The starting design is a 120-residue nanobody directed at the K structural protein of Streptomyces, with residues numbered sequentially along each chain rather than by an antibody scheme. All structures and outcomes described here are computed predictions, and none comes from an assay.

Target sequence: MSAPSAHPRHGRRFGVDIQPITSTETVTADRAWLMNLHGSGMNTTITLDVTKFTSGTHYVAASGPLMPYHRFKSGLPLGRLTASGLYAPYKADATDGSEVLAGLLATETTFNPTTTKVAAALLVHGQVKTAKLPVALTVPAAEDRTDSIVFTA

Starting nanobody sequence: EVQLVESGGGLVQAGGSLRLSCAASGFTISKARTTWYRQAPGKEREWVAAINRKGIINYADSVKGRFTISRDNSKNTVYLQMNSLKPEDTAVYYCNVVTLLNRGDFEDYWGQGTQVTVSS

Backbone model:
């Protein structure tokens, strides 16, 4: 009685081997700004600094018991704050790290109104309609952004 | 190898001035954001002033009007001119440089710090 166990194991993979799980139906529901799904499943997990975002501009505020959570809009342009490593709205004239466009908020994200930090997904690759973004974006020069997102009007 | 060397600290009377330097080697300082931080004993590190790649400058409220950040690209150096110094400005001052890497990542570098002591 023998078991075939002579195969070498090469199971060392790191988290960059991500398969797309997003369907066309999911994209059209919440992400009109996203033109295609190629590479969209390769999102990076990040943490948002909620204190840097503004109700109305970046998120829809909670409204009563039937809508008890704030809701970030998908497609928000984001930059990474150097001091904290947290993410905030992209601001071209900042000096805190948010002046570099790191990516877009990949999905609509709900959070408790009392929360100051929120886990989220950062889209760093794809084709994007800038006119469909939830806030106006003047696309920065390549040296001020990731070059893995293609922006179109 | 990237190196940042702060200099220009020292002991000064209140109301006096000092000019700190952050000299970079191993990369081009004009292609990065440079930030001055300070840390007093027993306190958390405090952001002071920053200059980004485009030359946009911001200051902490506590130093506006007294401190001036500038960059000399020919010397690959960022300066912090500190005027009207107060005892509350006493700290170790650090420069921090951030460069963009691929895919929205970045790499940051810190100097060793330079001591500023303001006597009353």
């Amino acid at each position: 009685m023998s078991a075939p166990s002579a195969h070498p194991r090469h199971g060392r993979r790191f988290g960059v081997d991500i398969q797309p799980i997003t369907s066309t139906e999911t994209v059209t529901a919440d992400r009109a700004w996203l033109m295609n799904l190629h590479g969209s499943g390769m999102n990076t997990t990040i943490t948002l600094d909620v204190t840097k975002f503004t109700s109305g501009t970046h998120y829809v505020a909670a409204s009563g018991p039937l809508m008890p959570y704030h809701r970030f809009k998908s497609g928000l342009p984001l930059g990474r704050l150097t001091a904290s490593g947290l993410y905030a709205p992209y601001k071209a004239d900042a000096t805190d790290g948010s002046e570099v466009l790191a990516g877009l908020l990949a999905t609509e994200t709900t959070f408790n109104p009392t929360t100051t930090k929120v886990a989220a997904a950062l889209l760093v690759h794809g084709q994007v309609k800038t006119a469909k973004l939830p806030v106006a974006l003047t696309v920065p020069a390549a040296e001020d952004r990731t070059d893995s997102i293609v922006f179109t009007a | 190898e990237v190196q940042l060397v702060e200099s220009g600290g020292g002991l000064v009377q209140a109301g006096g001035s000092l000019r700190l330097s952050c000299a970079a080697s191993g990369f081009t300082i004009s292609k990065a954001r440079t930030t001055w931080y300070r840390q007093a004993p027993g306190k958390e590190r405090e952001w002071v002033a920053a200059i980004n790649r485009k030359g946009i400058i911001n200051y902490a409220d506590s130093v506006k009007g007294r401190f001036t950040i500038s960059r000399d690209n020919s010397k690959n150096t960022v300066y912090l001119q500190m005027n009207s110094l107060k005892p509350e400005d006493t700290a170790v001052y650090y420069c921090n440089v951030v460069t963009l890497l691929n895919r929205g990542d970045f790499e940051d570098y810190w100097g060793q710090g330079t001591q500023v002591t303001v006597s009353s």

The nanobody sits mainly on two loop regions of the target, one around T95 and the other around D144. In CDR1, R33 forms a salt bridge with target E99 and hydrogen bonds to target T82 and the backbone of target T95. The CDR2 residues A50, N52, I56 and N58 gather around the same T95, while R53 and K54 pair with target D144. From CDR3, V98 rests on target T82, L100 on target V100 and R145, and F106 on target R80. Each design below is compared with its parent, the best design up to that point.

The mutations R53->I and I57->T are together predicted to be destabilizing for binding. In the parent, CDR2 residue R53 lies against target E143 and forms a salt bridge with target D144, whereas I57 only grazes target T95. The design has no reliable pose, so its new contacts are unknown. Removing a positive charge beside acidic residues is a likely cause, although the two mutations are not separated.

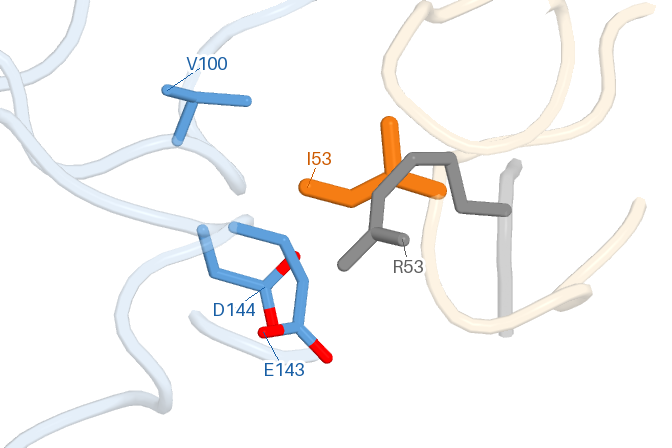
R53->I near target V100, E143 and D144, with the old side chain in gray, the new one in orange and target residues in blue. Here and below, any dashes link polar atoms that lie close in one sampled model; the text counts only contacts that most of the models share.

With K54->Y, the modelled complex seems more loosely bound. The parent's lysine, also in CDR2, forms a salt bridge with target D144, and the tyrosine design cannot be placed with confidence. Tyrosine can donate a hydrogen bond but is normally uncharged, which suggests that this position benefits from a positive charge facing the aspartate.

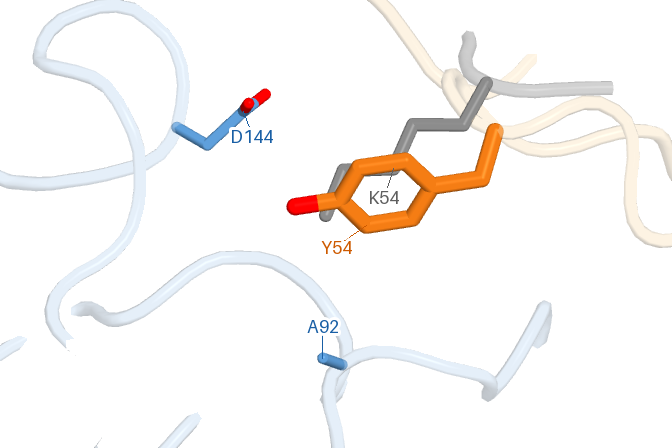
K54->Y beside target A92 and D144.

As a result of N52->Q and F106->N, predicted affinity toward the target is reduced. In the parent, N52 hydrogen bonds to the backbone of target A94 and fits against target T95 and E99, while F106 leans on target R80. No dependable pose emerges. The extra methylene of glutamine may push the amide out of register, and asparagine offers much less nonpolar surface than phenylalanine, so either change could contribute.

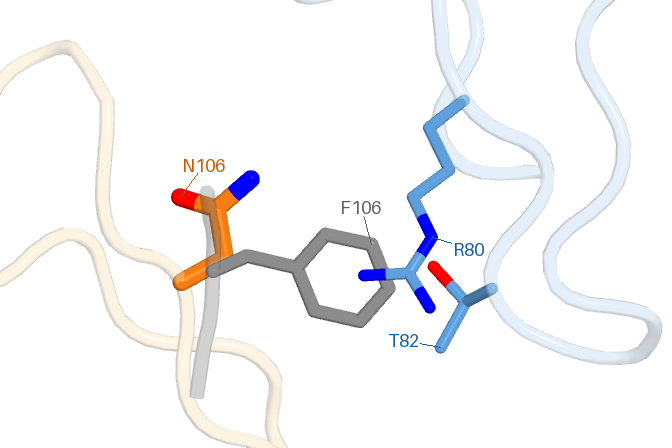
F106->N overlaid on the parent's pose, with target R80 and T82.

The F106->L design has increased predicted affinity relative to the parent. The smaller CDR3 side chain gives up the contact with target R80 and only brushes target T146, while binder L100 shifts from target V100 to E143. The aromatic contact is evidently dispensable in the model, and the benefit may come from the way CDR3 resettles. This design becomes the parent.

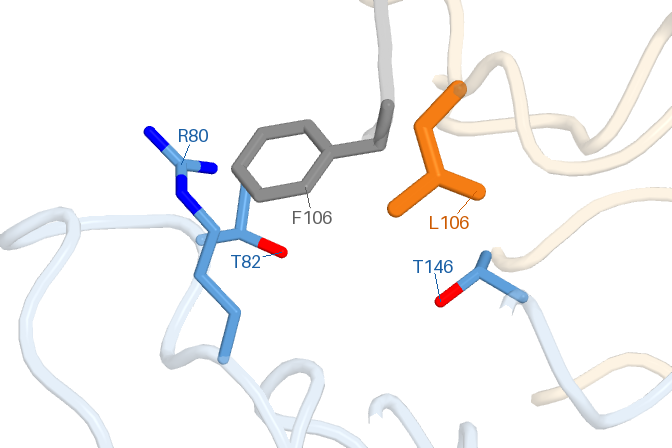
F106->L with target R80, T82 and T146.

The mutation I56->L is computed to destabilize binding. The parent's isoleucine, in CDR2, rests against target D93, and the position of the leucine design is uncertain. Because the two side chains match in size and differ in where they branch, the result suggests that shape matters here as well as hydrophobicity.

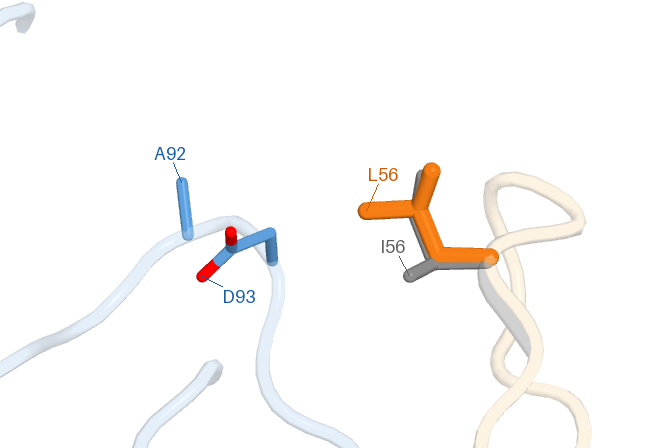
I56->L overlaid on the parent's pose, beside target A92 and D93.

With A50->S and K54->I, the predicted complex seems far more loosely bound. Serine puts a hydroxyl where the methyl group of binder A50 meets target T95, and isoleucine removes the charge that pairs with target D144. No trustworthy pose is available. The result agrees with the earlier loss on removing the charge at position 54, but the share due to serine is unknown.

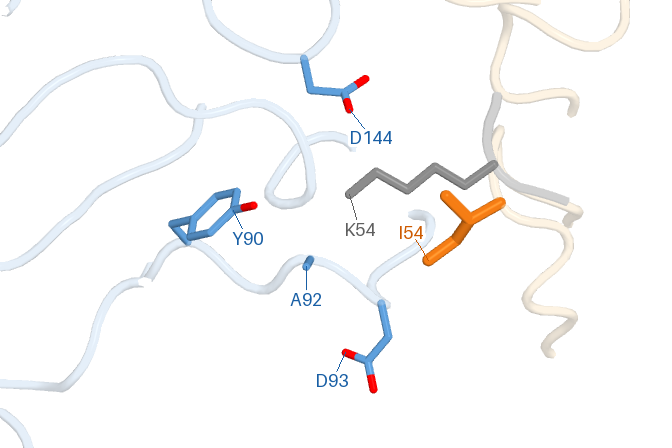
K54->I among target Y90, A92, D93 and D144.

As a result of R33->Q, much of the predicted affinity is lost. In the parent, this arginine ties together target T82, T95 and E99 through hydrogen bonds, close packing and a salt bridge. The glutamine design finds no convincing pose. Glutamine is shorter and neutral, and probably cannot stand in for a guanidinium group that serves several partners at once.

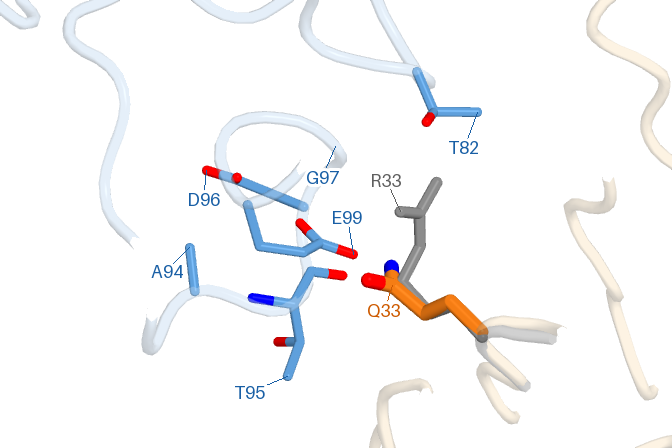
R33->Q overlaid on the parent's pose, with target T82, T95, E99 and nearby loop residues.

The design carrying T35->V and N58->D has sharply decreased predicted affinity relative to the parent. Binder T35 makes only a glancing contact with target T95, whereas N58 lies against that residue and hydrogen bonds to it. Both mutations preserve shape, yet the pose becomes unreliable. Aspartate loses the amide donor and brings a negative charge toward a loop containing target D93 and D96, a plausible penalty, though the hydroxyl lost at position 35 may also matter.

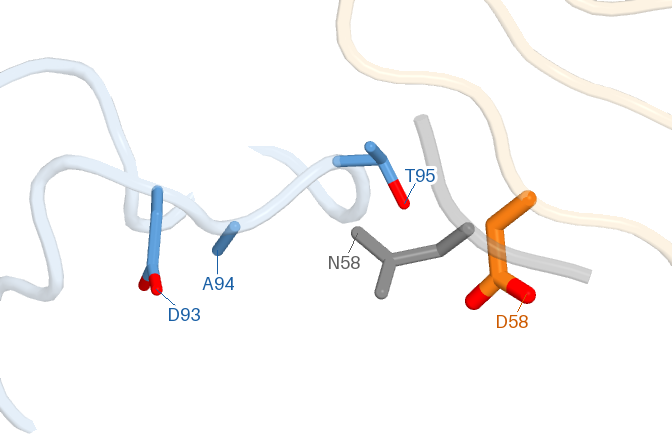
N58->D beside target D93, A94 and T95.

The mutations K31->T and I56->Y are together predicted to be strongly stabilizing for binding. Position 31, in CDR1, has no persistent target contact before or after. Y56 keeps the contact with target D93, and binder N52 gains a hydrogen bond to the backbone of target A92. A flat ring may seat CDR2 better against this loop than either branched side chain does, but an indirect contribution from T31 cannot be excluded. Both mutations are carried forward.

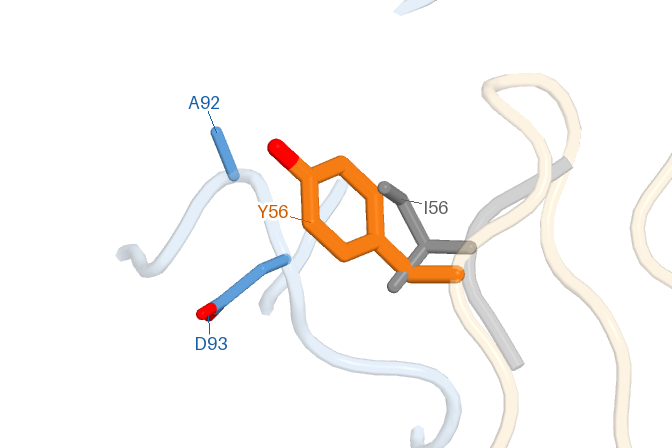
I56->Y beside target A92 and D93.

With L100->M, the modelled complex seems more tightly bound. In the parent, this CDR3 leucine touches target E143 and T146, while methionine retains only the E143 contact. The contacts alone do not explain the gain, although a flexible, unbranched chain may fit the loop with less strain. The new parent includes M100.

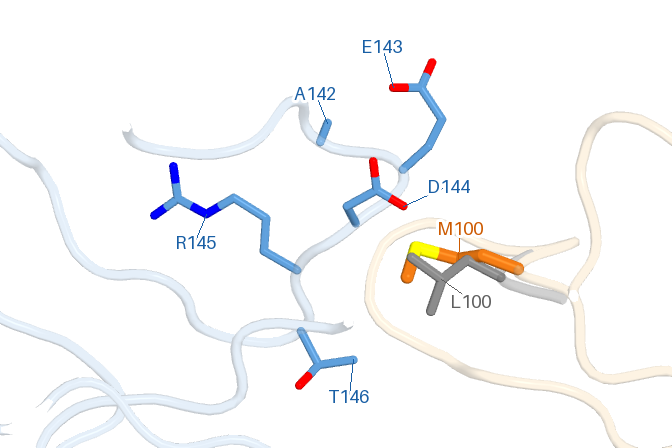
L100->M along the target segment from A142 to T146.

As a result of M100->F, predicted affinity falls steeply. The ring leaves target E143 and lies against target V100, R145 and T146, and binder L106 loses its contact with target T146. A bulky, rigid side chain seems to disturb the seating of CDR3, even though it touches more of the target. The parent keeps methionine.

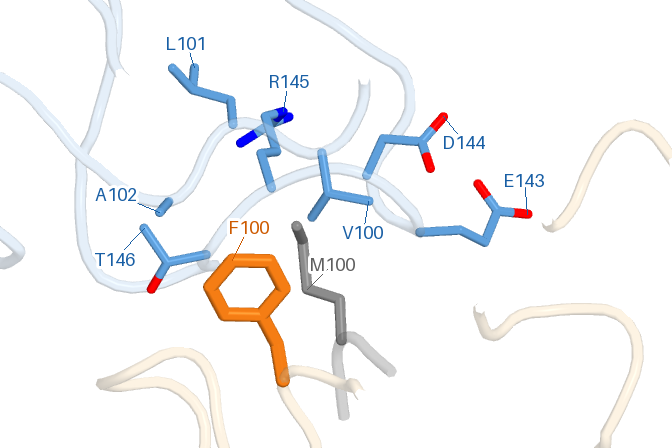
M100->F with the parent overlaid on the new pose, showing target V100 to A102 and E143 to T146.

The design with A32->G and K54->R shows higher predicted affinity than the parent. Position 32 has no lasting target contact in either form. In this parent, K54 only skims target Y90, A92 and D144, whereas R54 hydrogen bonds to Y90, presses against A92 and D144, and restores the salt bridge with D144. Binder Y56 also gains contact with target A92, and N58 a hydrogen bond to the backbone of target D93. The reach and extra donors of arginine offer a likely explanation, though glycine may help by letting CDR1 adjust. Both mutations pass into the parent.

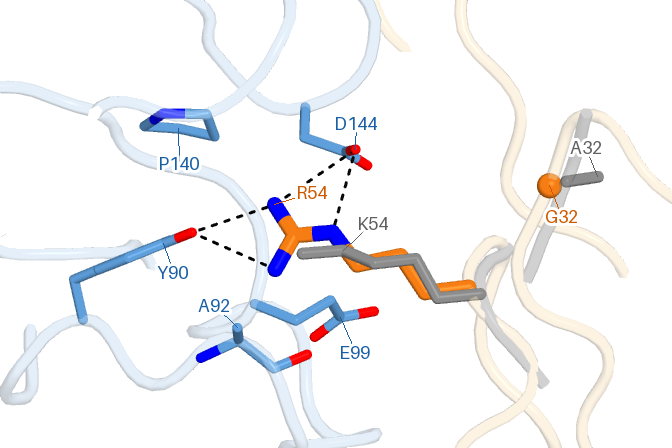
K54->R and A32->G with target Y90, A92, E99, P140 and D144.

The mutations D105->G and D108->E are predicted to be about neutral for binding. Neither CDR3 position contacts the target consistently, before or after, which probably explains why removing one carboxylate and extending another makes little difference. The parent is retained.

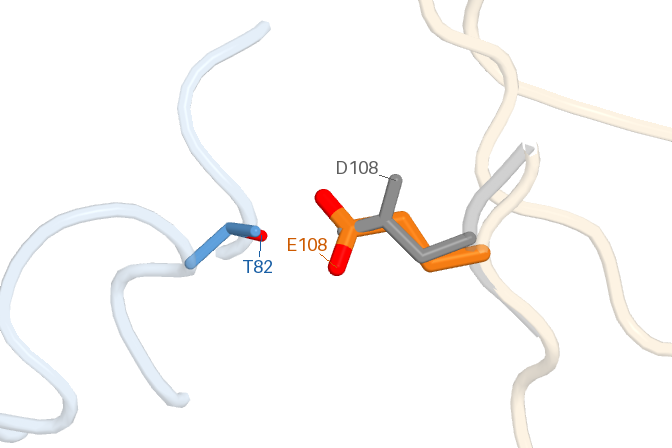
D108->E with target T82.

With T99->R and D105->R, the modelled complex seems about as tightly bound as before. Like the CDR3 residues they replace, the arginines make no sustained target contact, although binder M100 now also touches target R145. Added positive charge appears to offer little without an acidic partner in reach. Neither mutation is kept.

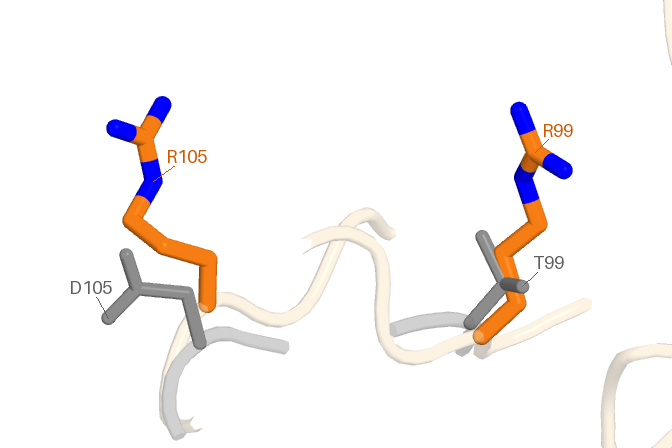
T99->R and D105->R, with no target residue close enough to be drawn.

As a result of R33->K and R54->K, predicted affinity drops markedly. In the parent, R33 links target T82, T95 and E99, and R54 links target Y90, A92 and D144. The lysines preserve both charges, yet the design has no well-defined pose. This suggests that the length and hydrogen-bonding geometry of arginine matter at one or both sites. Since earlier parents hold a defined pose with K54, position 33 is the stronger suspect, though it is not isolated here.

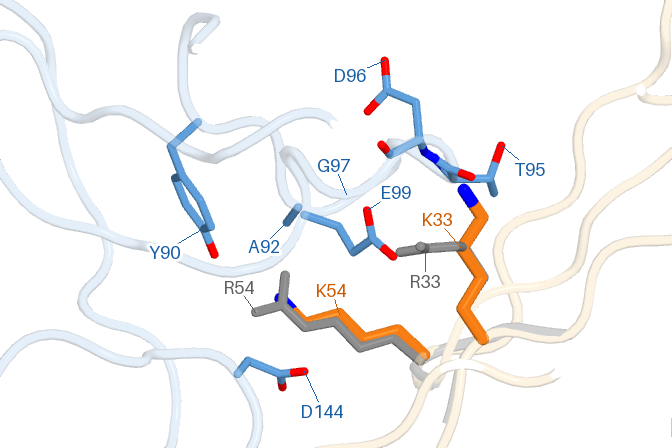
R33->K and R54->K overlaid on the parent's pose, with target residues including Y90, A92, T95, E99 and D144.

The best design overall carries K31->T, A32->G, K54->R, I56->Y, L100->M and F106->L. Its predicted binding is far better than that of the starting design, and its interface is modelled with confidence.

Final nanobody sequence: EVQLVESGGGLVQAGGSLRLSCAASGFTISTGRTTWYRQAPGKEREWVAAINRRGYINYADSVKGRFTISRDNSKNTVYLQMNSLKPEDTAVYYCNVVTMLNRGDLEDYWGQGTQVTVSS

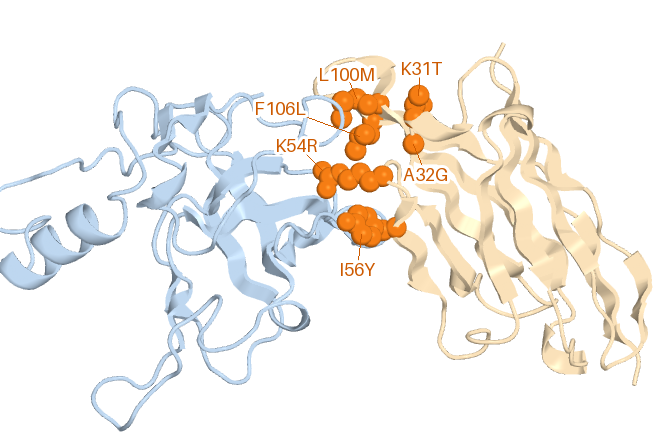
The whole final complex, with the target in pale blue, the nanobody in pale orange and side chains that differ from the start as orange spheres.

For this target, the predictions favor an interface carried by CDR2 and by R33 of CDR1, with arginines placed directly against acidic residues. Binder R33 serves target T82, T95 and E99, while R53 and R54 pair with target D144, and R54 also reaches target Y90. Around the target segment from A92 to T95, the favored arrangement is a small alanine at binder position 50, short neutral amides at 52 and 58, and a tyrosine at 56, although support for these comes mostly from paired mutations. In CDR3, flexible methionine against target E143 is preferred at position 100, and leucine is preferred to phenylalanine at 106.

The predictions argue against glutamine at binder position 33, uncharged replacements at 54, leucine at 56 and phenylalanine at 100. Less certainly, they also disfavor lysine at 33, loss of the charge at 53, a longer amide at 52 and an acid at 58. The changes tried at CDR3 positions 99, 105 and 108, which make no regular contact with the target, leave predicted binding essentially unchanged.